Mutating a nanobody against a DUF2218 protein

The target, a DUF2218 domain-containing protein from Marinagarivorans algicola: MMNYQKINQATAYVSSEKSGFLMAKLSRHFSHKIDVQYTEKATVMTFSIGVCKIFIEKNLLRIECASPSVDELKELMDVIKSHFDRFASKEGVTVTWS

The starting nanobody: QVQLQESGGGLVQAGGSLRLSCAASGNTFDIYIMGWYRQAPGKEREFVASIRRAGGTNYADSVKGRFTISRDNAKNTVYLQMNSLKPEDTAVYYCAVADYASGGNFGGDAYWGQGTQVTVSS

Predicted structure:
């Protein structure tokens, strides 16, 4: 059966020498409450309001959010940005959605 | 652990207004959805309104157009502005909060306040 859901997506890129540490910290924080599939190069975090995937390429994090609706995407983007920015405050980087 | 402190209840004439507040303290970083339920004597607790962290709201049909929910994320506080109050709005109003794992619902892992009484006289 073909995909009948409208998929809403957002992407951000964050450059940091601490990219691995930041992805690991974010993944660990959520792993106590949601399903998190984590490797050194990627994480997939499955929230009730959508899925956030993060991929590492050297010092670059590619953060992808996808949700079934525009309103849920807005909520997921807010959850990810608020947590990431807090964890990355020492590094002086923030999530800016493309 | 999250602690909730409700305020703003009281006695009001029909047609009047009240503003409820609920401040969350403790481990509040992961609070995602905040809301209000109410329970009249001898009845089941019923949903009134909820608001998600980015501002998405939901209202029970019985209060739409009369009640407005809002929140201040910096203060971890949710508000319920209740206008055009009716005697059938008389109830104990409970604040509830839950994290992002709840899916926008106040399930068994939600935190609940102790309640504040709202009495609307005719």
């Amino acid at each position: 059966m073909m995909n009948y859901q409208k998929i809403n997506q957002a992407t951000a890129y964050v450059s940091s020498e601490k990219s691995g540490f930041l992805m690991a910290k974010l993944s660990r924080h959520f792993s106590h409450k949601i399903d998190v599939q984590y490797t050194e190069k990627a994480t997939v975090m499955t929230f009730s309001i959508g899925v956030c995937k993060i991929f590492i390429e050297k010092n670059l994090l590619r953060i992808e959010c996808a949700s079934p609706s525009v309103d849920e995407l807005k909520e997921l983007m807010d959850v990810i940005k608020s947590h990431f920015d807090r964890f990355a405050s020492k590094e002086g980087v923030t999530v800016t959605w493309s | 652990q999250v602690q909730l402190q409700e305020s703003g209840g009281g006695l009001v004439q029909a047609g009047g207004s009240l503003r409820l507040s609920c401040a969350a303290s403790g481990n509040t970083f992961d609070i995602y959805i905040m809301g209000w339920y109410r329970q009249a004597p001898g009845k089941e607790r019923e949903f009134v309104a909820s608001i998600r962290r980015a501002g998405g709201t939901n209202y029970a049909d019985s209060v739409k157009g009369r009640f407005t929910i809002s929140r201040d994320n910096a203060k971890n506080t949710v508000y319920l502005q209740m206008n055009s109050l009716k005697p059938e709005d008389t109830a104990v109003y409970y604040c509830a909060v839950a994290d992002y794992a709840s899916g926008g619902n106040f399930g068994g892992d939600a935190y609940w306040g102790q309640g504040t009484q709202v009495t609307v006289s005719s």

The site on the target includes acidic helix residues (Asp71, Glu75, Asp78), a neighbouring helical patch (His29, Val79, Ser82, His83, Arg86), and loops carrying Lys33, Ser48 and Ile49. The nanobody approaches with its three binding loops, CDR1, CDR2 and CDR3. Numbering is sequential along each chain, with no antibody scheme.

Every structure and binding outcome here is predicted by a computer model, not measured. Each trial mutates the current lead, initially the starting nanobody, and is compared with it.

Q: What do G56S in CDR2 and S102R in CDR3 do?

A: The pair is predicted to bind worse and is dropped. Binder Gly56 has a backbone hydrogen bond to target Glu75, while binder Ser102 only grazes target Ser48. The variant cannot be placed reliably, so its contacts offer no explanation.

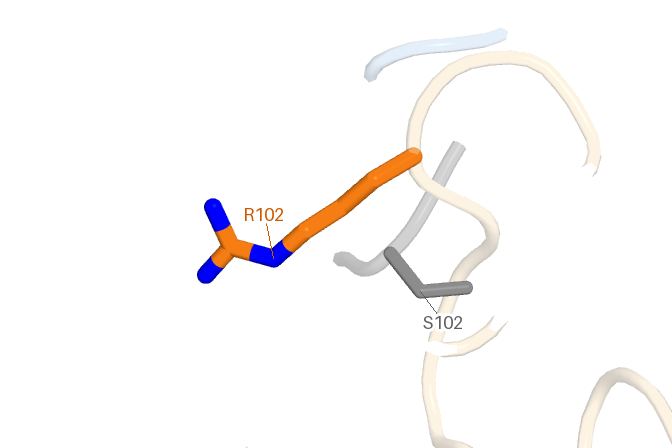
S102R overlaid on the earlier pose, with the old side chain gray and the new one orange; target residues, blue in these close-ups, are too distant to appear. Only one of the repeated predictions is pictured each time, with dashes for its possible hydrogen bonds; some don't hold up in repeat predictions, and the text doesn't count them.

Q: What about A101S in CDR3?

A: Predicted affinity is essentially unchanged, and the lead stays. Alanine brushes target Lys33 and Ser48, and serine just Lys33. The added hydroxyl apparently finds no useful partner.

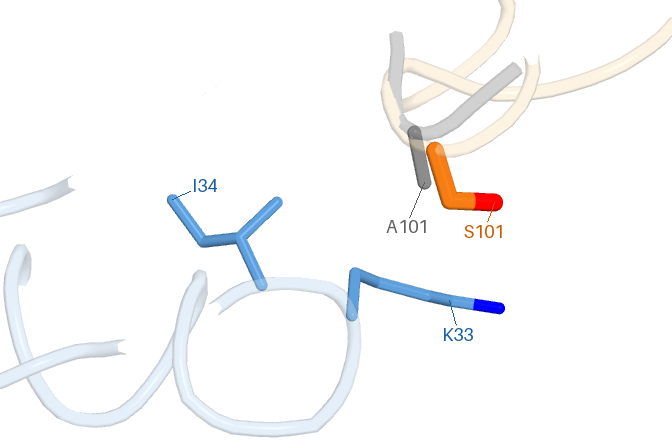
A101S beside target Lys33 and Ile34.

Q: How do A54D and G56P fare in CDR2?

A: They bring a large predicted loss and are discarded. Both original residues hydrogen-bond to target Glu75 through their backbones, and binder Ala54 also rests against target Lys74 and Glu75. No dependable pose emerges, but aspartate could repel Glu75, and proline has no backbone NH to donate.

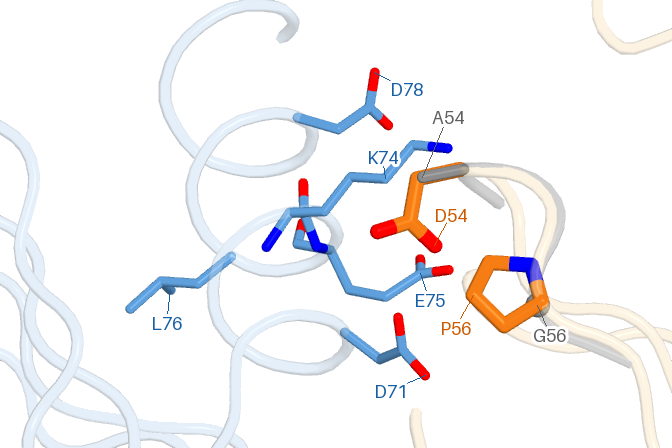
A54D and G56P overlaid on the earlier pose, near target Asp71, Lys74, Glu75 and Asp78.

Q: What happens with Y32F in CDR1 and G103R in CDR3?

A: Predicted affinity falls, so neither is kept. In the lead, binder Tyr32 lies against target Glu75, and the backbone of binder Gly103 bonds to target Ser48. The variant's placement is uncertain, and either mutation could be responsible.

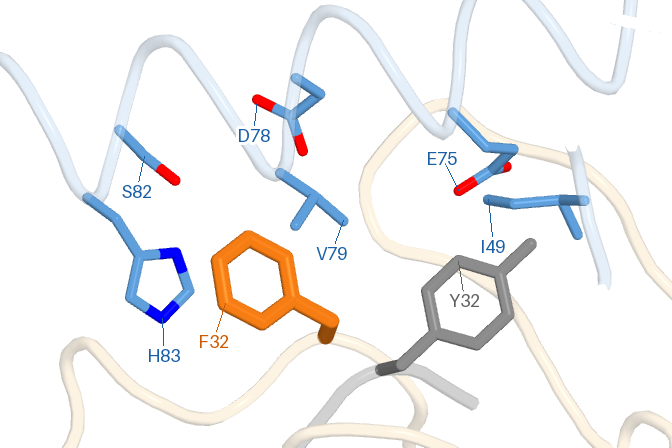
Y32F among target Ile49, Glu75, Val79 and His83.

Q: And D99G with Y100G in CDR3?

A: This variant is predicted to bind far worse and is set aside. Binder Asp99 forms a salt bridge with target Lys33, and binder Tyr100 contacts target Phe30, Phe47 and Ser48. Glycines remove the charge and the ring and may loosen the loop, though there is no trustworthy pose to check.

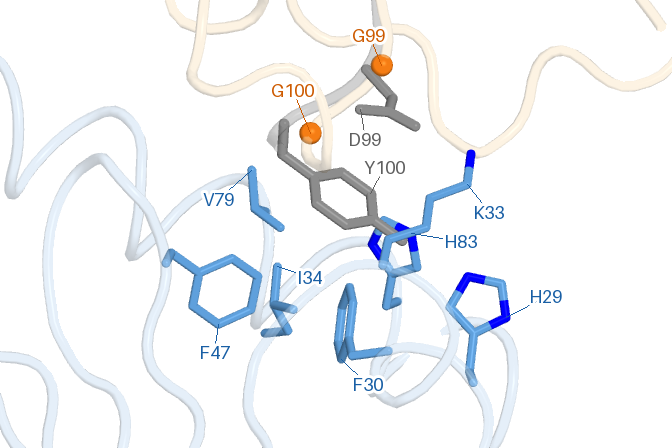
D99G and Y100G overlaid on the earlier pose, near target Phe30, Lys33 and Phe47.

Q: What does S102R do alone?

A: The result is a predicted loss, leaving the lead unchanged. A serine that skims target Ser48 becomes a long, positive side chain, and the binding pose becomes uncertain. This mutation alone could account for the first trial's result.

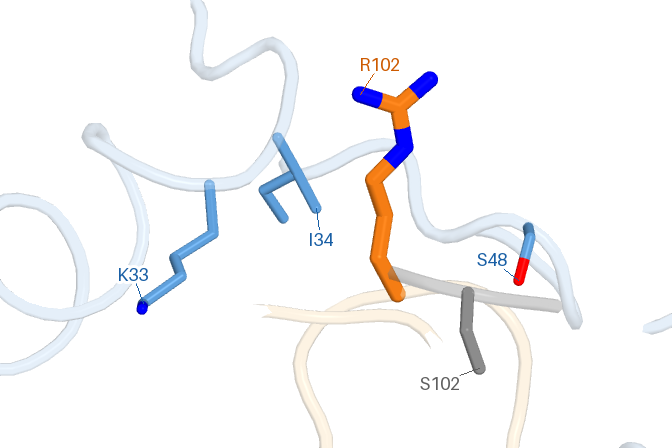
S102R near target Lys33, Ile34 and Ser48.

Q: How does G56S fare alongside R52G in CDR2?

A: Predicted affinity rises, and this becomes the current lead. Position 52 gives up its salt bridge to target Glu75. Binder Ser56 keeps the backbone bond to Glu75, adds a side-chain hydrogen bond, and settles against it and target Asp71. Removing arginine may let the loop fit more closely around the carboxylate, but the credit belongs to the pair.

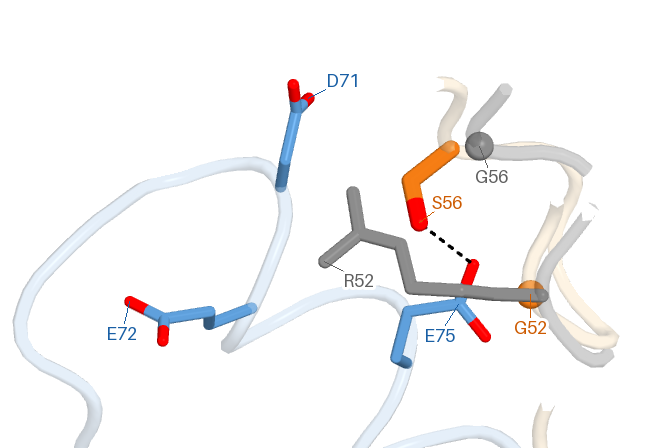
R52G and G56S beside target Asp71, Glu72 and Glu75.

Q: What follows from F29Y in CDR1 with D99T in CDR3?

A: Predicted affinity drops sharply, and both are rejected. Binder Phe29 nestles among target His29, His83, Arg86 and Phe87, where a hydroxyl may fit poorly. Threonine lacks the charge that pairs binder Asp99 with target Lys33. Without a credible pose, both explanations are tentative.

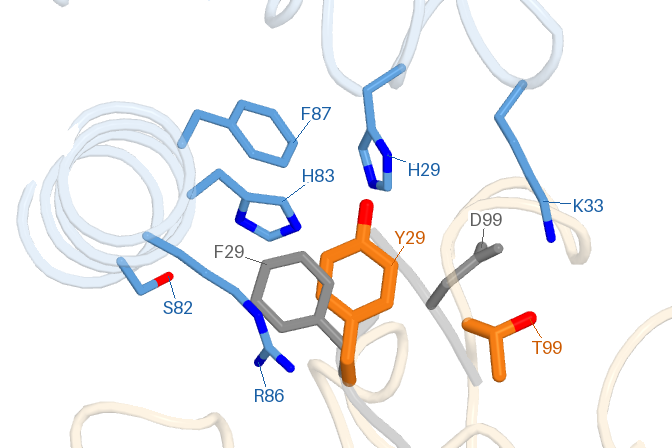
F29Y and D99T overlaid on the earlier pose, near target His29, Lys33, His83 and Arg86.

Q: What about Y32F with A98G in CDR3?

A: The pair is predicted to bind better and becomes the current lead. The binder's ring at 32 moves from target Ile49 and Glu75 to Val79 and His83, plausibly a good setting for a nonpolar ring. Binder Asp30 also gains a salt bridge to target Lys33. Position 98 makes no consistent contact before or after, though glycine could contribute by reshaping the loop.

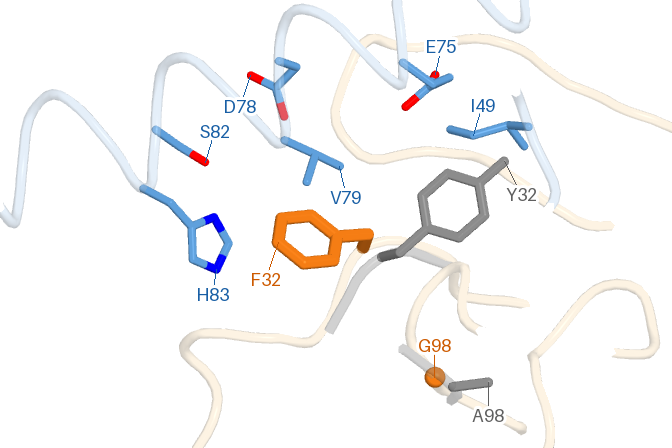
Y32F and A98G, with target Ile49, Glu75, Val79 and His83.

Q: How do S56L in CDR2 and Y100F in CDR3 compare?

A: They give a predicted loss and are not kept. Each removes a hydroxyl. Binder Leu56 reaches target Glu72 but loses the side-chain bond to Glu75. Binder Phe100 still touches target Ile49 and Glu75, but loses Val79 and the hydrogen bonds to Ser48. The bridge from binder Asp30 to target Lys33 also goes. Lost polar contacts may explain the decline.

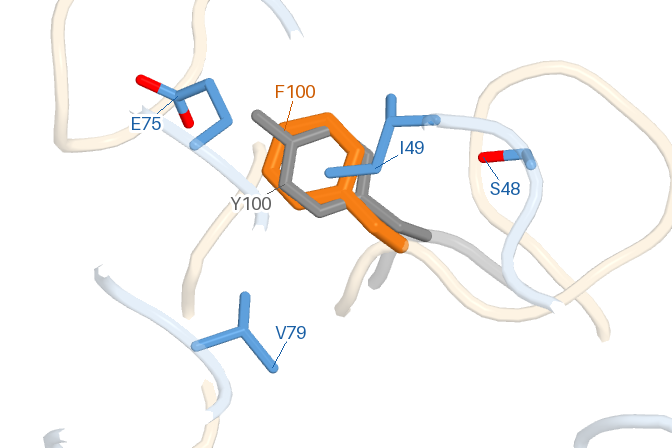
Y100F near target Ser48, Ile49, Glu75 and Val79.

Q: What if tyrosines go into CDR1 and CDR2, with F32Y and G52Y?

A: The variant is predicted to bind much worse, so the lead stands. Binder Tyr32 trades target His83 for Asp78, and binder Tyr52 presses on target Glu75. Some contacts appear elsewhere, but binder Arg53 loses its backbone bond to Glu75, and binder Tyr100 its backbone pairing with target Ser48. The added bulk may displace the loops.

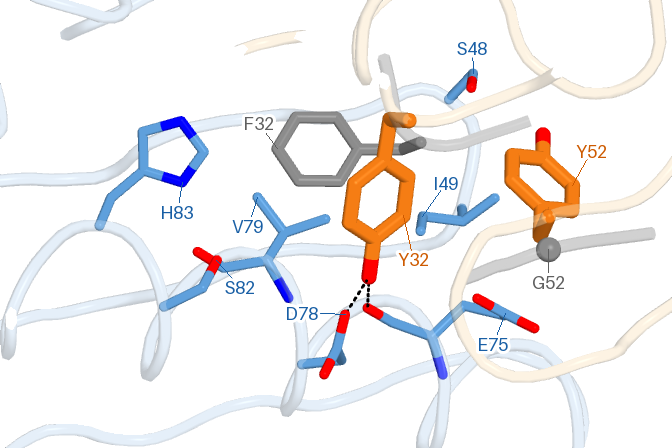
F32Y and G52Y near target Glu75, Asp78, Val79 and His83.

Q: What does S102R do on the current lead?

A: It causes a large predicted loss and is discarded. Serine lightly touches target Lys33, while arginine skims Lys33, Ile34 and Asp35 without forming a salt bridge. Its bulk, or its charge near the lysine, may be the cost.

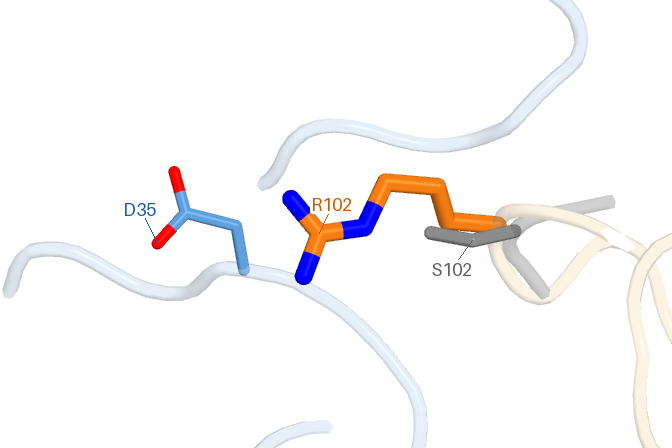
S102R near target Asp35.

Q: What does lengthening a CDR1 acid with D30E do?

A: It yields a predicted gain and becomes the current lead. Binder Glu30 keeps the hydrogen bonds to target His29 and His83 and now also lies against His83, while binder Phe29 picks up target Ser82. The extra methylene seems to improve the fit enough to outweigh the lost salt bridge to target Lys33.

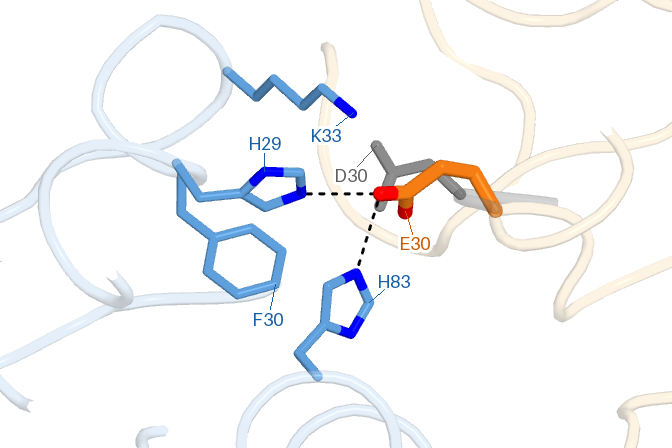
D30E among target His29, Phe30, Lys33 and His83.

Q: How about F29Y in CDR1 with G104S in CDR3?

A: Predicted affinity falls, and the lead is retained. Binder Ser104 gains a backbone bond to target Ser48, but binder Tyr29 keeps only target Arg86, losing Ser82 and His83. The poorer seating of the ring is a likely cost.

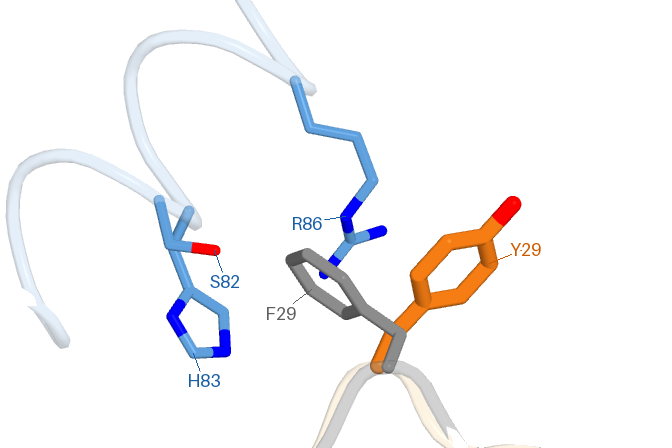
F29Y beside target Ser82, His83 and Arg86.

Q: What do F29T in CDR1 and G55V in CDR2 do?

A: The pair is predicted to bind far worse and is dropped. Binder Thr29, probably too short for this patch, makes no lasting contact, while binder Val55 preserves the backbone bond to target Glu75. A new salt bridge from binder Glu30 to target Arg86 does not compensate.

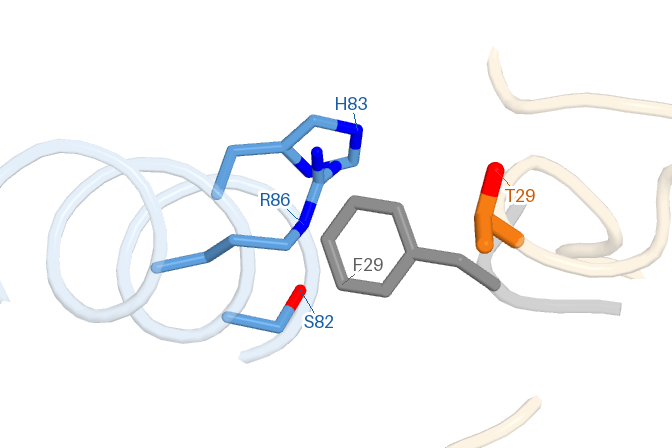
F29T near target Ser82, His83 and Arg86.

Q: And F29Y with E30D, both in CDR1?

A: Predicted affinity falls steeply, so neither stays. Binder Tyr29 again holds only target Arg86. Binder Asp30 keeps its bonds to target His29 and His83 but no longer rests on His83. Both positions thus lose packing against the same histidine, which may explain the size of the drop.

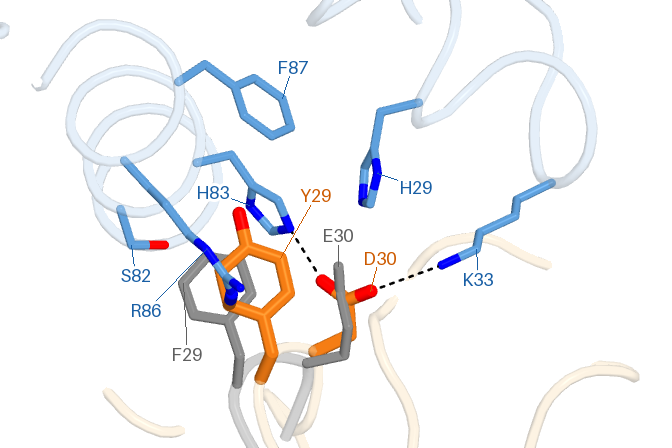
F29Y and E30D among target His29, Ser82, His83 and Arg86.

Q: What comes of F29E in CDR1 with G55P in CDR2?

A: This is a predicted loss, and the lead holds. Binder Glu29 only grazes target Arg86 despite their opposite charges, and it is binder Glu30 that forms the salt bridge. Binder Pro55, lacking an NH, loses the backbone bond to target Glu75. Either change could hurt.

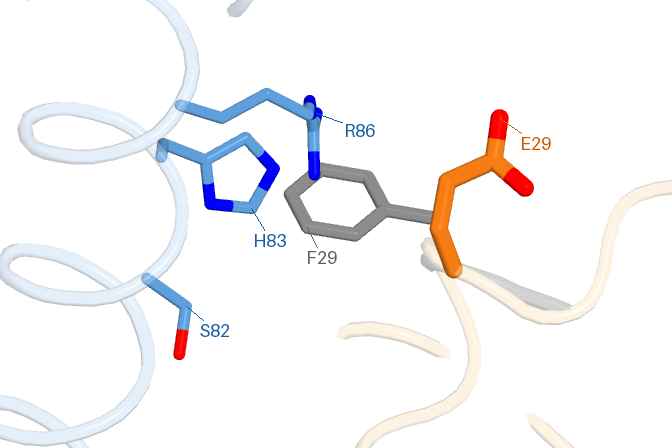
F29E near target Ser82, His83 and Arg86.

Q: What about G55K in CDR2 and S102D in CDR3?

A: They are predicted to bind much worse and are rejected. Binder Lys55 keeps the backbone bond to target Glu75, and binder Asp102 brushes target Lys33, Ile34 and Ser48, but neither forms a salt bridge. Binder Phe29 loses target Ser82. These modest shifts do not explain so large a loss.

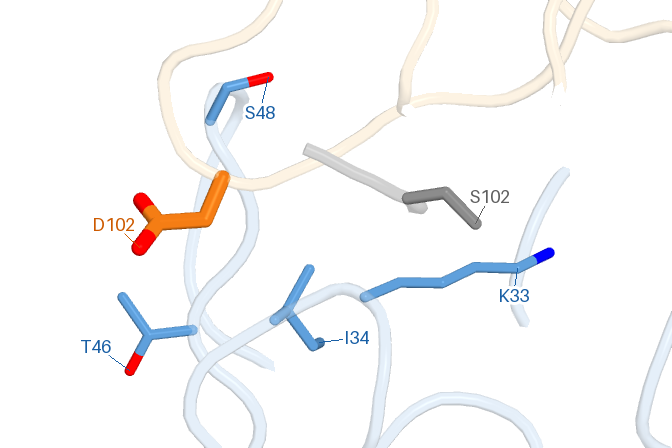
S102D near target Lys33, Ile34 and Ser48, with the old binder overlaid on the new pose.

Q: What does Y100A do in CDR3?

A: Predicted affinity falls, and tyrosine stays. Alanine keeps target Val79 but loses Ile49, Glu75 and the hydrogen bonds to Ser48, although binder Ser102 picks up a Ser48 bond. Binder Phe32 and Arg53 both lose target Ser82, suggesting that the tyrosine also helps position the other loops.

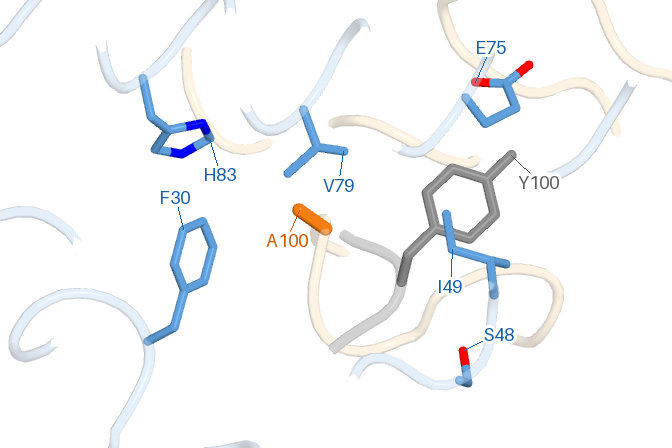
Y100A among target Ser48, Ile49, Glu75 and Val79.

The best design overall carries D30E, Y32F, R52G, G56S and A98G. It has a confidently modelled interface and is predicted to bind far better than the start.

Its sequence: QVQLQESGGGLVQAGGSLRLSCAASGNTFEIFIMGWYRQAPGKEREFVASIGRAGSTNYADSVKGRFTISRDNAKNTVYLQMNSLKPEDTAVYYCAVGDYASGGNFGGDAYWGQGTQVTVSS

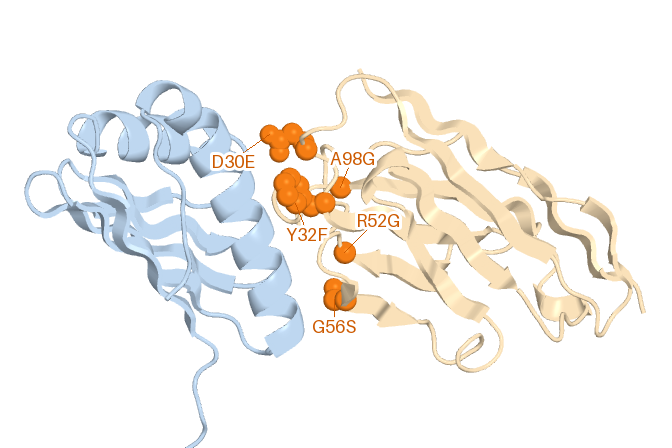
The final complex, with the target pale blue, the binder pale orange and the changed side chains as orange spheres.

So what does this target want? On the patch around its Val79, Ser82, His83 and Arg86, the predictions favor phenylalanines at binder positions 29 and 32, with a glutamate at 30 reaching target His29 and His83. Around target Glu75, they favor a compact CDR2 that offers backbone hydrogen bonds from 53 through 56, with glycine at 52, serine at 56, and binder Arg53 paired with target Asp78. In CDR3, they favor tyrosine at 100, spanning target Ser48, Ile49, Glu75 and Val79, along with aspartate at 99 facing target Lys33 and glycine at 98.

The predictions argue against arginine at binder position 102 and alanine at 100. Judging only from paired mutations, they also discourage replacing binder Phe29 or Asp99, and putting bulky residues or proline at 52, 55 or 56. Here, close packing and well-placed hydrogen bonds appear to matter more than adding a charge near an opposite one.